The target was a bacterial SnoaL-like domain-containing protein, possibly a single domain of it.

Target sequence: MPRVTRERLQEFEDFLASYNKCWYEKDLSELRKIHANDGDIIYFDNHKDCDSFDIDDHLKKVKHFFETGNIVNLLYENMIVYENNNSACIIVTLRYSDKPKPGVRSTYYLEKEEMSWRIRHIHYSFDPNED

Starting minibinder sequence: SYDRDNPLFRVEFKDRDDGYDYDVKVEIYPYDDDGDDVYFLVIQKRNRPNGIEQNFAKFLDEDEKEDFLEDLAEYLRRQQQ

In silico complex, binder last:
């Protein structure tokens, strides 16, 4: 999968902005729509006990977080994208606006469905080199 | 850590990039991190047609901060001709 050009990055920046908007607005319906239609996704979180292996389990946990957690602005650093015709891999550092360190090493694996990008897999991991 | 109420630098401007119109805010904060990165750059771009916001960040040392500010000043100067 080749690395995309700077011009092509705009599409994926827009995608992540849309994804972040779902969280900020606590919009579970839009959050479901941005994932693979068959619901077969794998989500690995940077926090304990937040992993999910299908969209229904994931959204159940997200709903609970929306009820009890604190939503903060997410900031993106140094996005790189690898793309072929029907799939893309976004690699980026995610930073919470209220506590930007440690950053979160983030991978979004996308598949194109009906001309739209959909999330198949997300992997988040705190950067062990930041304290 | 940093004080979100006290940036060293803030500018807001309208920008057209790759066919889209944006409202852009650029902020640089001093960042207190035991001798590591000294400045925290935050850029917010709001796409005017759809209202979706993009939020970017980067930690900068002093030289990178000065280079960024010089580049931004030149960019804004050319934009206003």
């Amino acid at each position: 999968m080749p690395r995309v050009t700077r011009e092509r990055l705009q599409e994926f920046e827009d995608f992540l902005a849309s994804y972040n908007k779902c969280w900020y607005e606590k919009d579970l319906s839009e959050l479901r729509k941005i994932h693979a239609n068959d619901g077969d996704i794998i989500y690995f979180d940077n926090h304990k006990d937040c992993d999910s292996f299908d969209i229904d389990d994931h959204l159940k946990k997200v709903k609970h977080f929306f009820e009890t957690g604190n939503i903060v602005n997410l900031l993106y650093e140094n996005m790189i994208v690898y793309e072929n015709n029907n799939s893309a891999c976004i690699i980026v550092t995610l930073r919470y606006s209220d506590k930007p360190k440690p950053g979160v090493r983030s991978t979004y694996y996308l598949e194109k469905e009906e001309m739209s990008w959909r999330i198949r897999h997300i992997h988040y991991s705190f950067d062990p080199n930041e304290d | 850590s940093y004080d979100r109420d006290n940036p060293l630098f803030r500018v807001e401007f309208k920008d057209r990039d790759d066919g889209y119109d944006y409202d852009v805010k650029v902020e640089i904060y001093p960042y207190d991190d035991d001798g590591d990165d000294v400045y925290f750059l935050v850029i917010q771009k709001r796409n005017r047609p759809n209202g979706i916001e993009q939020n970017f960040a980067k930690f900068l040392d002093e030289d990178e901060k000065e280079d960024f500010l010089e580049d931004l000043a030149e960019y804004l100067r050319r934009q206003q001709q």

Every structure and binding effect here came from a prediction model, not from a laboratory test.

## Variant 1: D17E

We began in the binder's first strand, where Asp17 only grazed the target's Gln10. With D17E, the predicted interface was about as good as that of the parent, the best design so far. Glu17 also just brushed Gln10, so the longer acid apparently found nothing new. We kept Asp17.

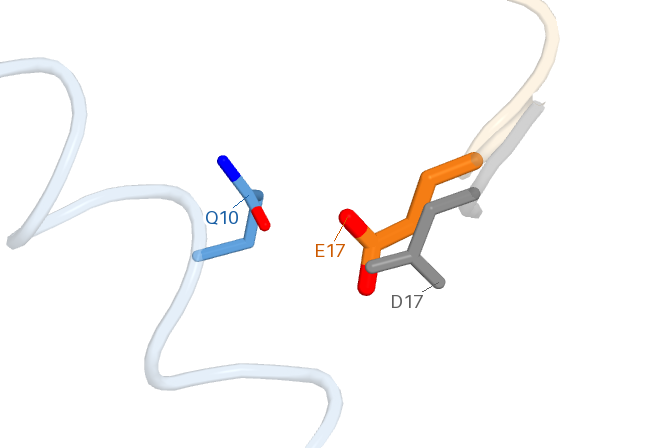
D17E beside the target's Gln10, with the old side chain gray, the new one orange and target residues blue. The close-ups each come from a single predicted structure, whose polar contacts are dashed; some don't hold up in repeat predictions, and the text doesn't count them.

## Variant 2: I52L

In the binder's fourth strand, Ile52 rested on the target's helical Ala17. Modelled with I52L, the binder outperformed the parent. Leu52 kept Ala17 and reached the target's Lys21, perhaps because branching farther from the backbone suited this helix surface. This became the parent.

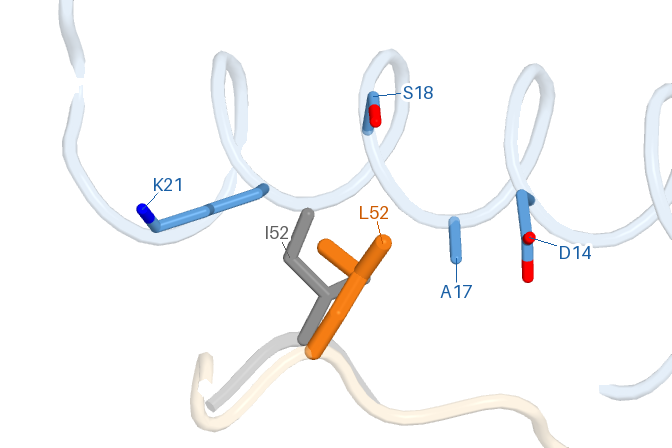
I52L with the target's Asp14, Ala17, Ser18 and Lys21.

## Variant 3: R4Q, D18F and Y20T

The binder's loop residues Arg4 and Asp18 lay against the target's Asp98 and at the edge of its Gln10, respectively. Tyr20, in the second strand, had no steady partner. Once all three edits were made, the predicted interaction strengthened.

Gln4 hydrogen-bonded to the backbone of the target's Ser97, Phe18 covered its Arg6, Glu7 and Gln10, and Thr20 skimmed Gln10, though Leu52 lost Lys21. A ring lying across long polar side chains plausibly helped, but no edit was tested alone. All three were carried forward.

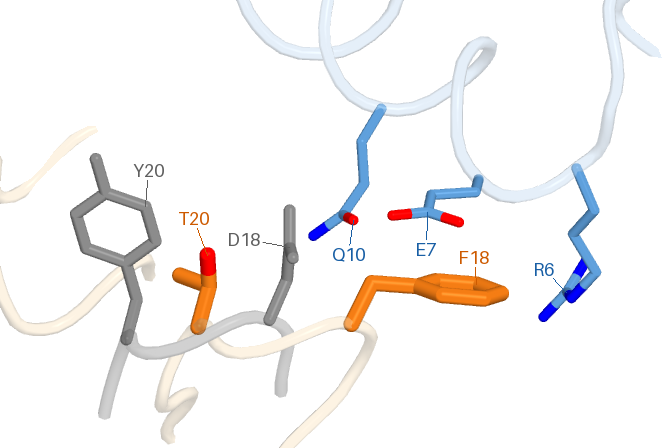
D18F and Y20T with the target's Arg6, Glu7 and Gln10.

## Variant 4: F18L

The binder's Phe18 lay over the target's Arg6, Glu7 and Gln10. The computed interface for F18L was roughly equal to the parent's. Leu18 gave up Arg6 but held the other two, while Leu52 regained Lys21, suggesting the ring was not essential. Phe18 stayed.

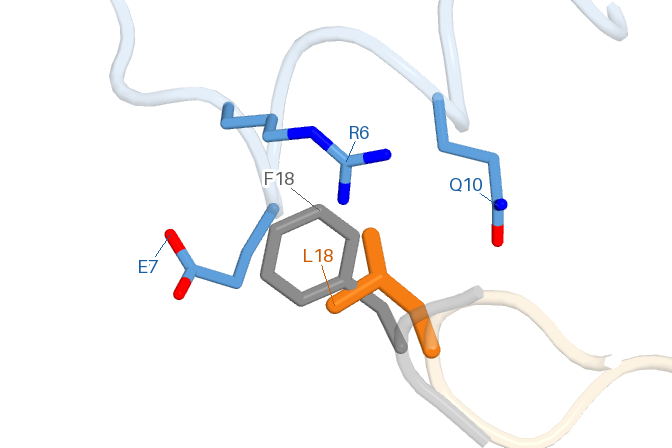
F18L with the target's Arg6, Glu7 and Gln10.

## Variant 5: Q4P

The binder's Gln4 hydrogen-bonded to the backbone of the target's Ser97. With Q4P, the binder was predicted to perform like the parent. Pro4 made no lasting contact, and the binder's Phe40 slipped off the target's Arg95, so that hydrogen bond seemed dispensable. We retained Gln4.

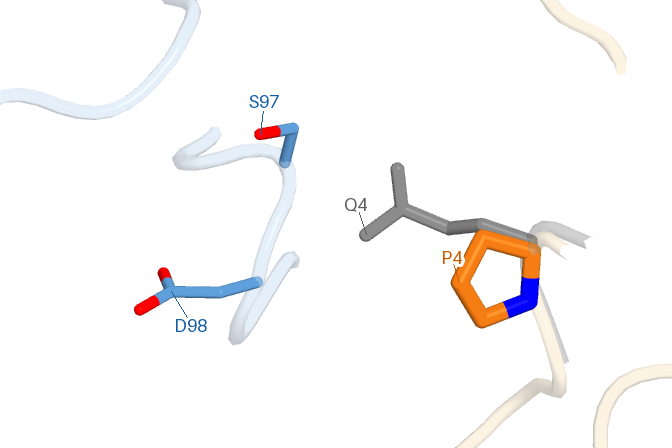
Q4P near the target's Ser97 and Asp98.

## Variant 6: Q54I

Gln54, in the binder's fourth strand, leaned on the target's Glu13 and hydrogen-bonded to its Asp14. Once Q54I was made, the modelled interaction grew stronger.

Ile54 packed against the target's Glu13 and Tyr76. The binder's Lys45 gained a salt bridge to Glu13 and a hydrogen bond to Gln10, and its Tyr22 settled against Gln10, while Asp17 and Phe18 lost some contacts. Isoleucine favors strands and probably suited the space beside the tyrosine ring. This became the parent.

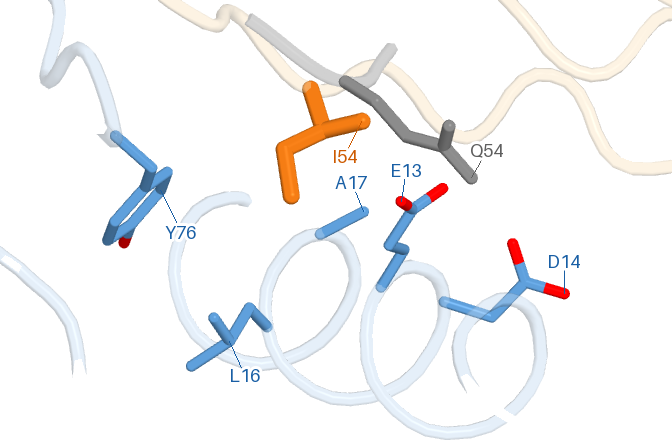
Q54I with the target's Glu13, Asp14, Leu16, Ala17 and Tyr76.

## Variant 7: N55Q

Next door, the binder's Asn55 touched the target's Leu75 and paired backbone to backbone with its Tyr76. The predicted interface for N55Q about matched the parent's. Gln55 kept both contacts, as might be expected when the pairing runs through the main chain. Elsewhere, a hydrogen bond to the target's Asp14 appeared and those to Gln10 faded. The parent was unchanged.

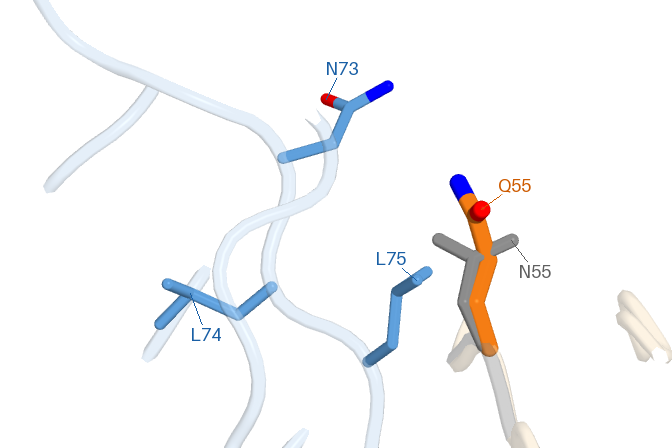
N55Q with the target's Asn73, Leu74 and Leu75.

## Variant 8: Y31D and F59I

The binder's Tyr31, in the second strand, sat on the target's Pro100 and Lys101, and Phe59, in the fourth, on Arg95 and Lys101. With both edits, the binder fell far below the parent in the prediction. The model could not place it reliably. Removing two rings probably stripped the cover from this target loop, though the pair could not tell us which mattered. Both edits were dropped.

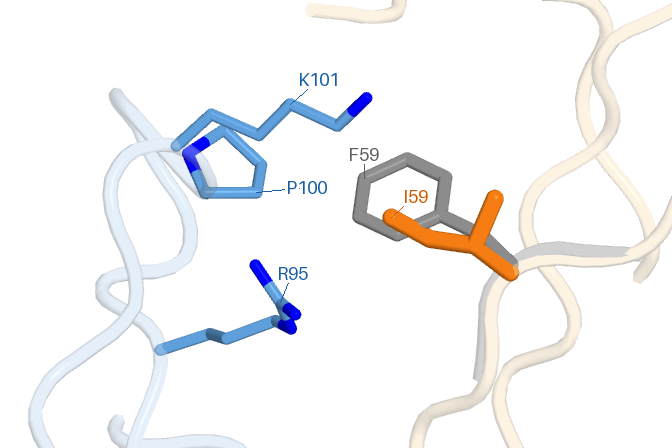
F59I laid onto the parent's pose, with the target's Arg95, Pro100 and Lys101.

## Variant 9: V38E

Val38, in the binder's third strand, had no regular contact with the target. Once V38E was made, the predicted interaction was essentially preserved. Glu38 formed a salt bridge with the target's Lys101, while contacts with its Arg95 and Gln10 were lost elsewhere. An exposed charge pair may add little in water. Val38 remained.

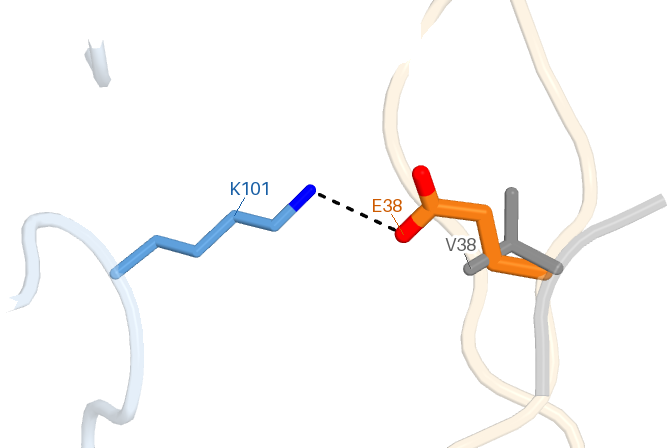
V38E beside the target's Lys101.

## Variant 10: F59N

The binder's Phe59 lay against the target's Arg95 and Lys101. The computed interface for F59N was far worse than the parent's, and no dependable pose emerged. A small polar amide probably could not replace a broad ring along the hydrocarbon stems of those residues. We kept Phe59.

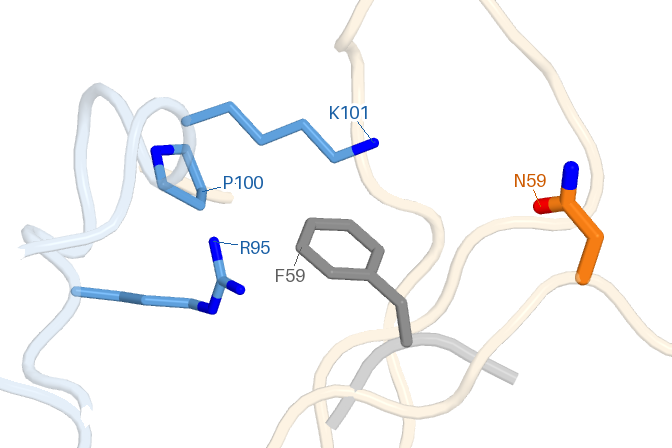
F59N laid onto the parent's pose, with the target's Arg95, Pro100 and Lys101.

## Variant 11: E53R

Glu53, in the binder's fourth strand, made only a glancing contact with the target's Ala17. Modelled with E53R, the binder badly underperformed the parent, and its placement became uncertain. So faint a contact did not explain this; the charge reversal may have disturbed the binder itself. The edit was discarded.

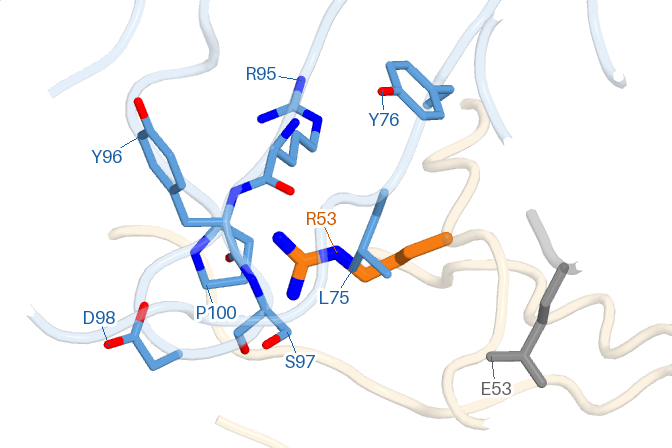
E53R laid onto the parent's pose, with target residues including Leu75, Tyr76 and Arg95.

## Variant 12: F59L

We returned to the binder's Phe59, on the target's Arg95 and Lys101. Once F59L was made, the predicted interaction was severely undermined, with no trustworthy pose. Leucine is hydrophobic too, so the site seemed to need the ring's size or flatness. Phe59 stayed.

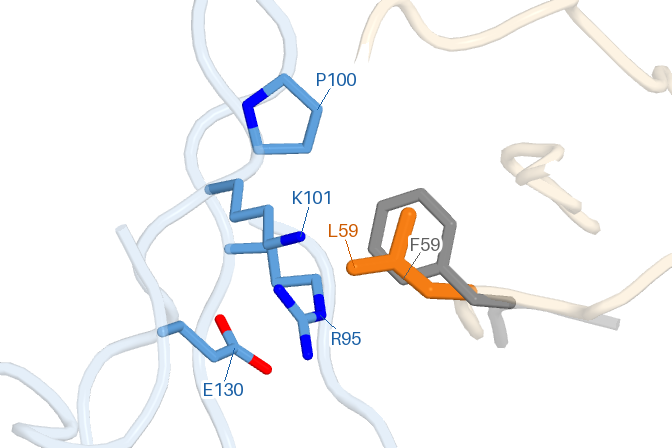
F59L with the target's Arg95, Pro100, Lys101 and Glu130.

## Variant 13: F56L

Phe56, in the binder's fourth strand, packed against the target's Glu13 and Tyr76. The modelled interface for F56L was much poorer than the parent's, and the binder found no convincing position. Leucine likely left a gap between the target's helix and strand. We retained Phe56.

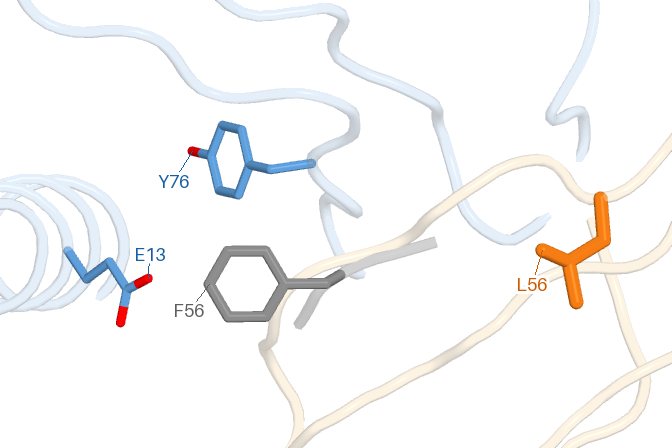
F56L laid onto the parent's pose, with the target's Glu13 and Tyr76.

## Variant 14: A57D

The binder's Ala57 touched the target's Leu75 and shared backbone hydrogen bonding with its Tyr76. With A57D, the binder was predicted to do far worse than the parent and could not be docked with confidence. Aspartate, a poor strand former, would probably have pressed a charge against leucine just where the strands paired. Ala57 remained.

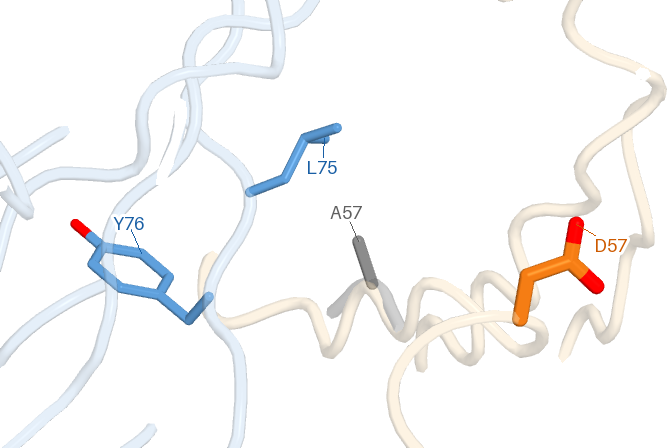
A57D laid onto the parent's pose, with the target's Leu75 and Tyr76.

## Variant 15: D33E

Asp33, in the binder's second strand, formed a salt bridge with the target's Lys101. Once D33E was made, the computed interaction held about steady. Glu33 kept the bridge, though the binder's Lys45 lost its bond to Gln10. The flexible lysine could presumably meet either acid. We kept Asp33.

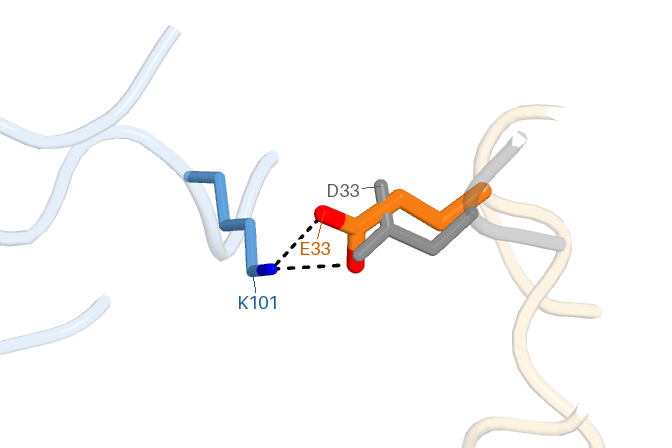
D33E beside the target's Lys101.

## Variant 16: P49A and N55Q

The binder's loop residue Pro49 had no stable target contact, while Asn55 met the target's Leu75 and the backbone of Tyr76. The predicted interface for the pair was better than the parent's.

Ala49 still had no partner, and Gln55 added the target's Asn73. The binder's Asp17 bonded to the target's Arg6 and Gln10, and Phe18 regained Arg6, while Lys45 lost Gln10. Since N55Q alone had changed little, replacing the proline may have let the binder settle differently, by itself or together with Gln55. Both edits were carried forward.

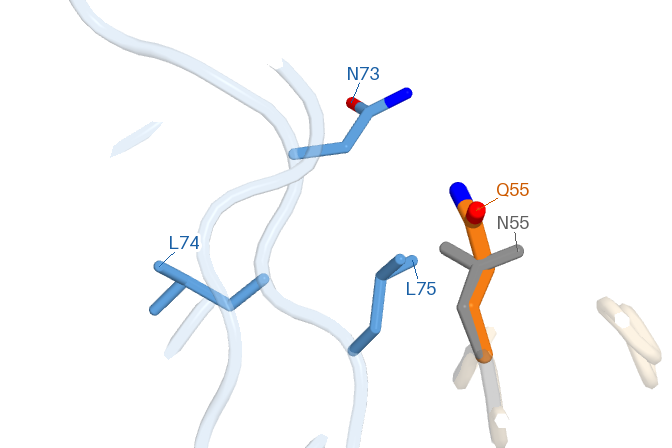
N55Q, made alongside P49A, with the target's Asn73, Leu74 and Leu75.

## Variant 17: V11F

Val11, in the binder's first strand, had no steady contact with the target. Modelled with V11F, the binder performed much like the parent. Phe11 likewise made none, presumably being too distant, and the binder's Asp33 moved away from the target's like-charged Asp131 without evident benefit. Val11 stayed.

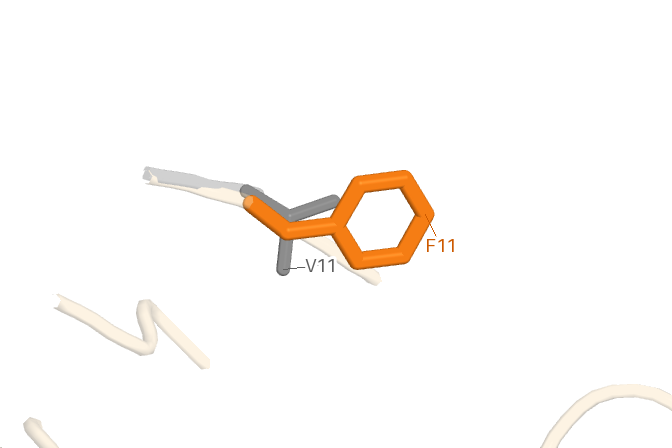
V11F, with no target residue near enough to be drawn.

## Variant 18: Q4N, D17N and F59M

The binder's Gln4 bonded to the backbone of the target's Ser97, Asp17 to Arg6 and Gln10, and Phe59 lay on Arg95 and Lys101. Once these edits were made, the predicted interaction weakened.

Asn4 lost its contact, Asn17 kept the backbone bond to Gln10 but not the salt bridge, and Met59 reached only Lys101. Earlier variants made position 59 a likely contributor, but the effects could not be separated. The parent was retained.

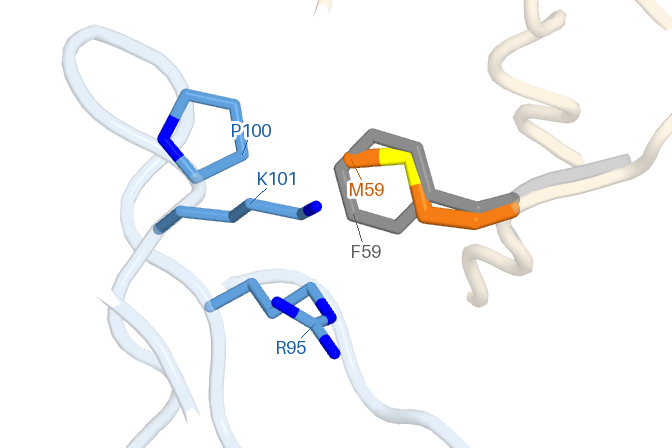
F59M with the target's Arg95, Pro100 and Lys101.

## What the predictions favored

The best design was variant 16, carrying R4Q, D18F, Y20T, P49A, I52L, Q54I and N55Q. Its predicted interface was confident and far better than the starting one.

Final sequence: SYDQDNPLFRVEFKDRDFGTDYDVKVEIYPYDDDGDDVYFLVIQKRNRANGLEIQFAKFLDEDEKEDFLEDLAEYLRRQQQ

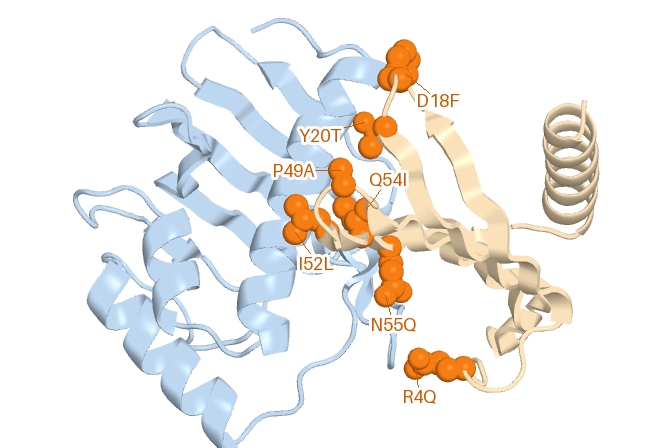
The final complex, with the target pale blue, the binder pale orange and side chains that differ from the start as orange spheres.

The predictions favored a binder whose fourth strand paired with the target's Tyr76 through positions 55 and 57, with a small nonpolar residue at 57 against Leu75. They favored phenylalanine at 56, on the target's Glu13 and Tyr76, and at 59, on Arg95 and Lys101. Isoleucine at 54 and leucine at 52 extended the hydrophobic packing along the target's helix.

Around this core, the binder's Tyr2, Tyr31 and Phe40 covered the target's Pro100. The edges were more forgiving: either acid served at binder position 33, phenylalanine or leucine at 18, and an extra salt bridge from 38 brought no predicted gain. The models argued against smaller or nonaromatic replacements at 56 and 59, aspartate at 57 and, for less clear reasons, arginine at 53.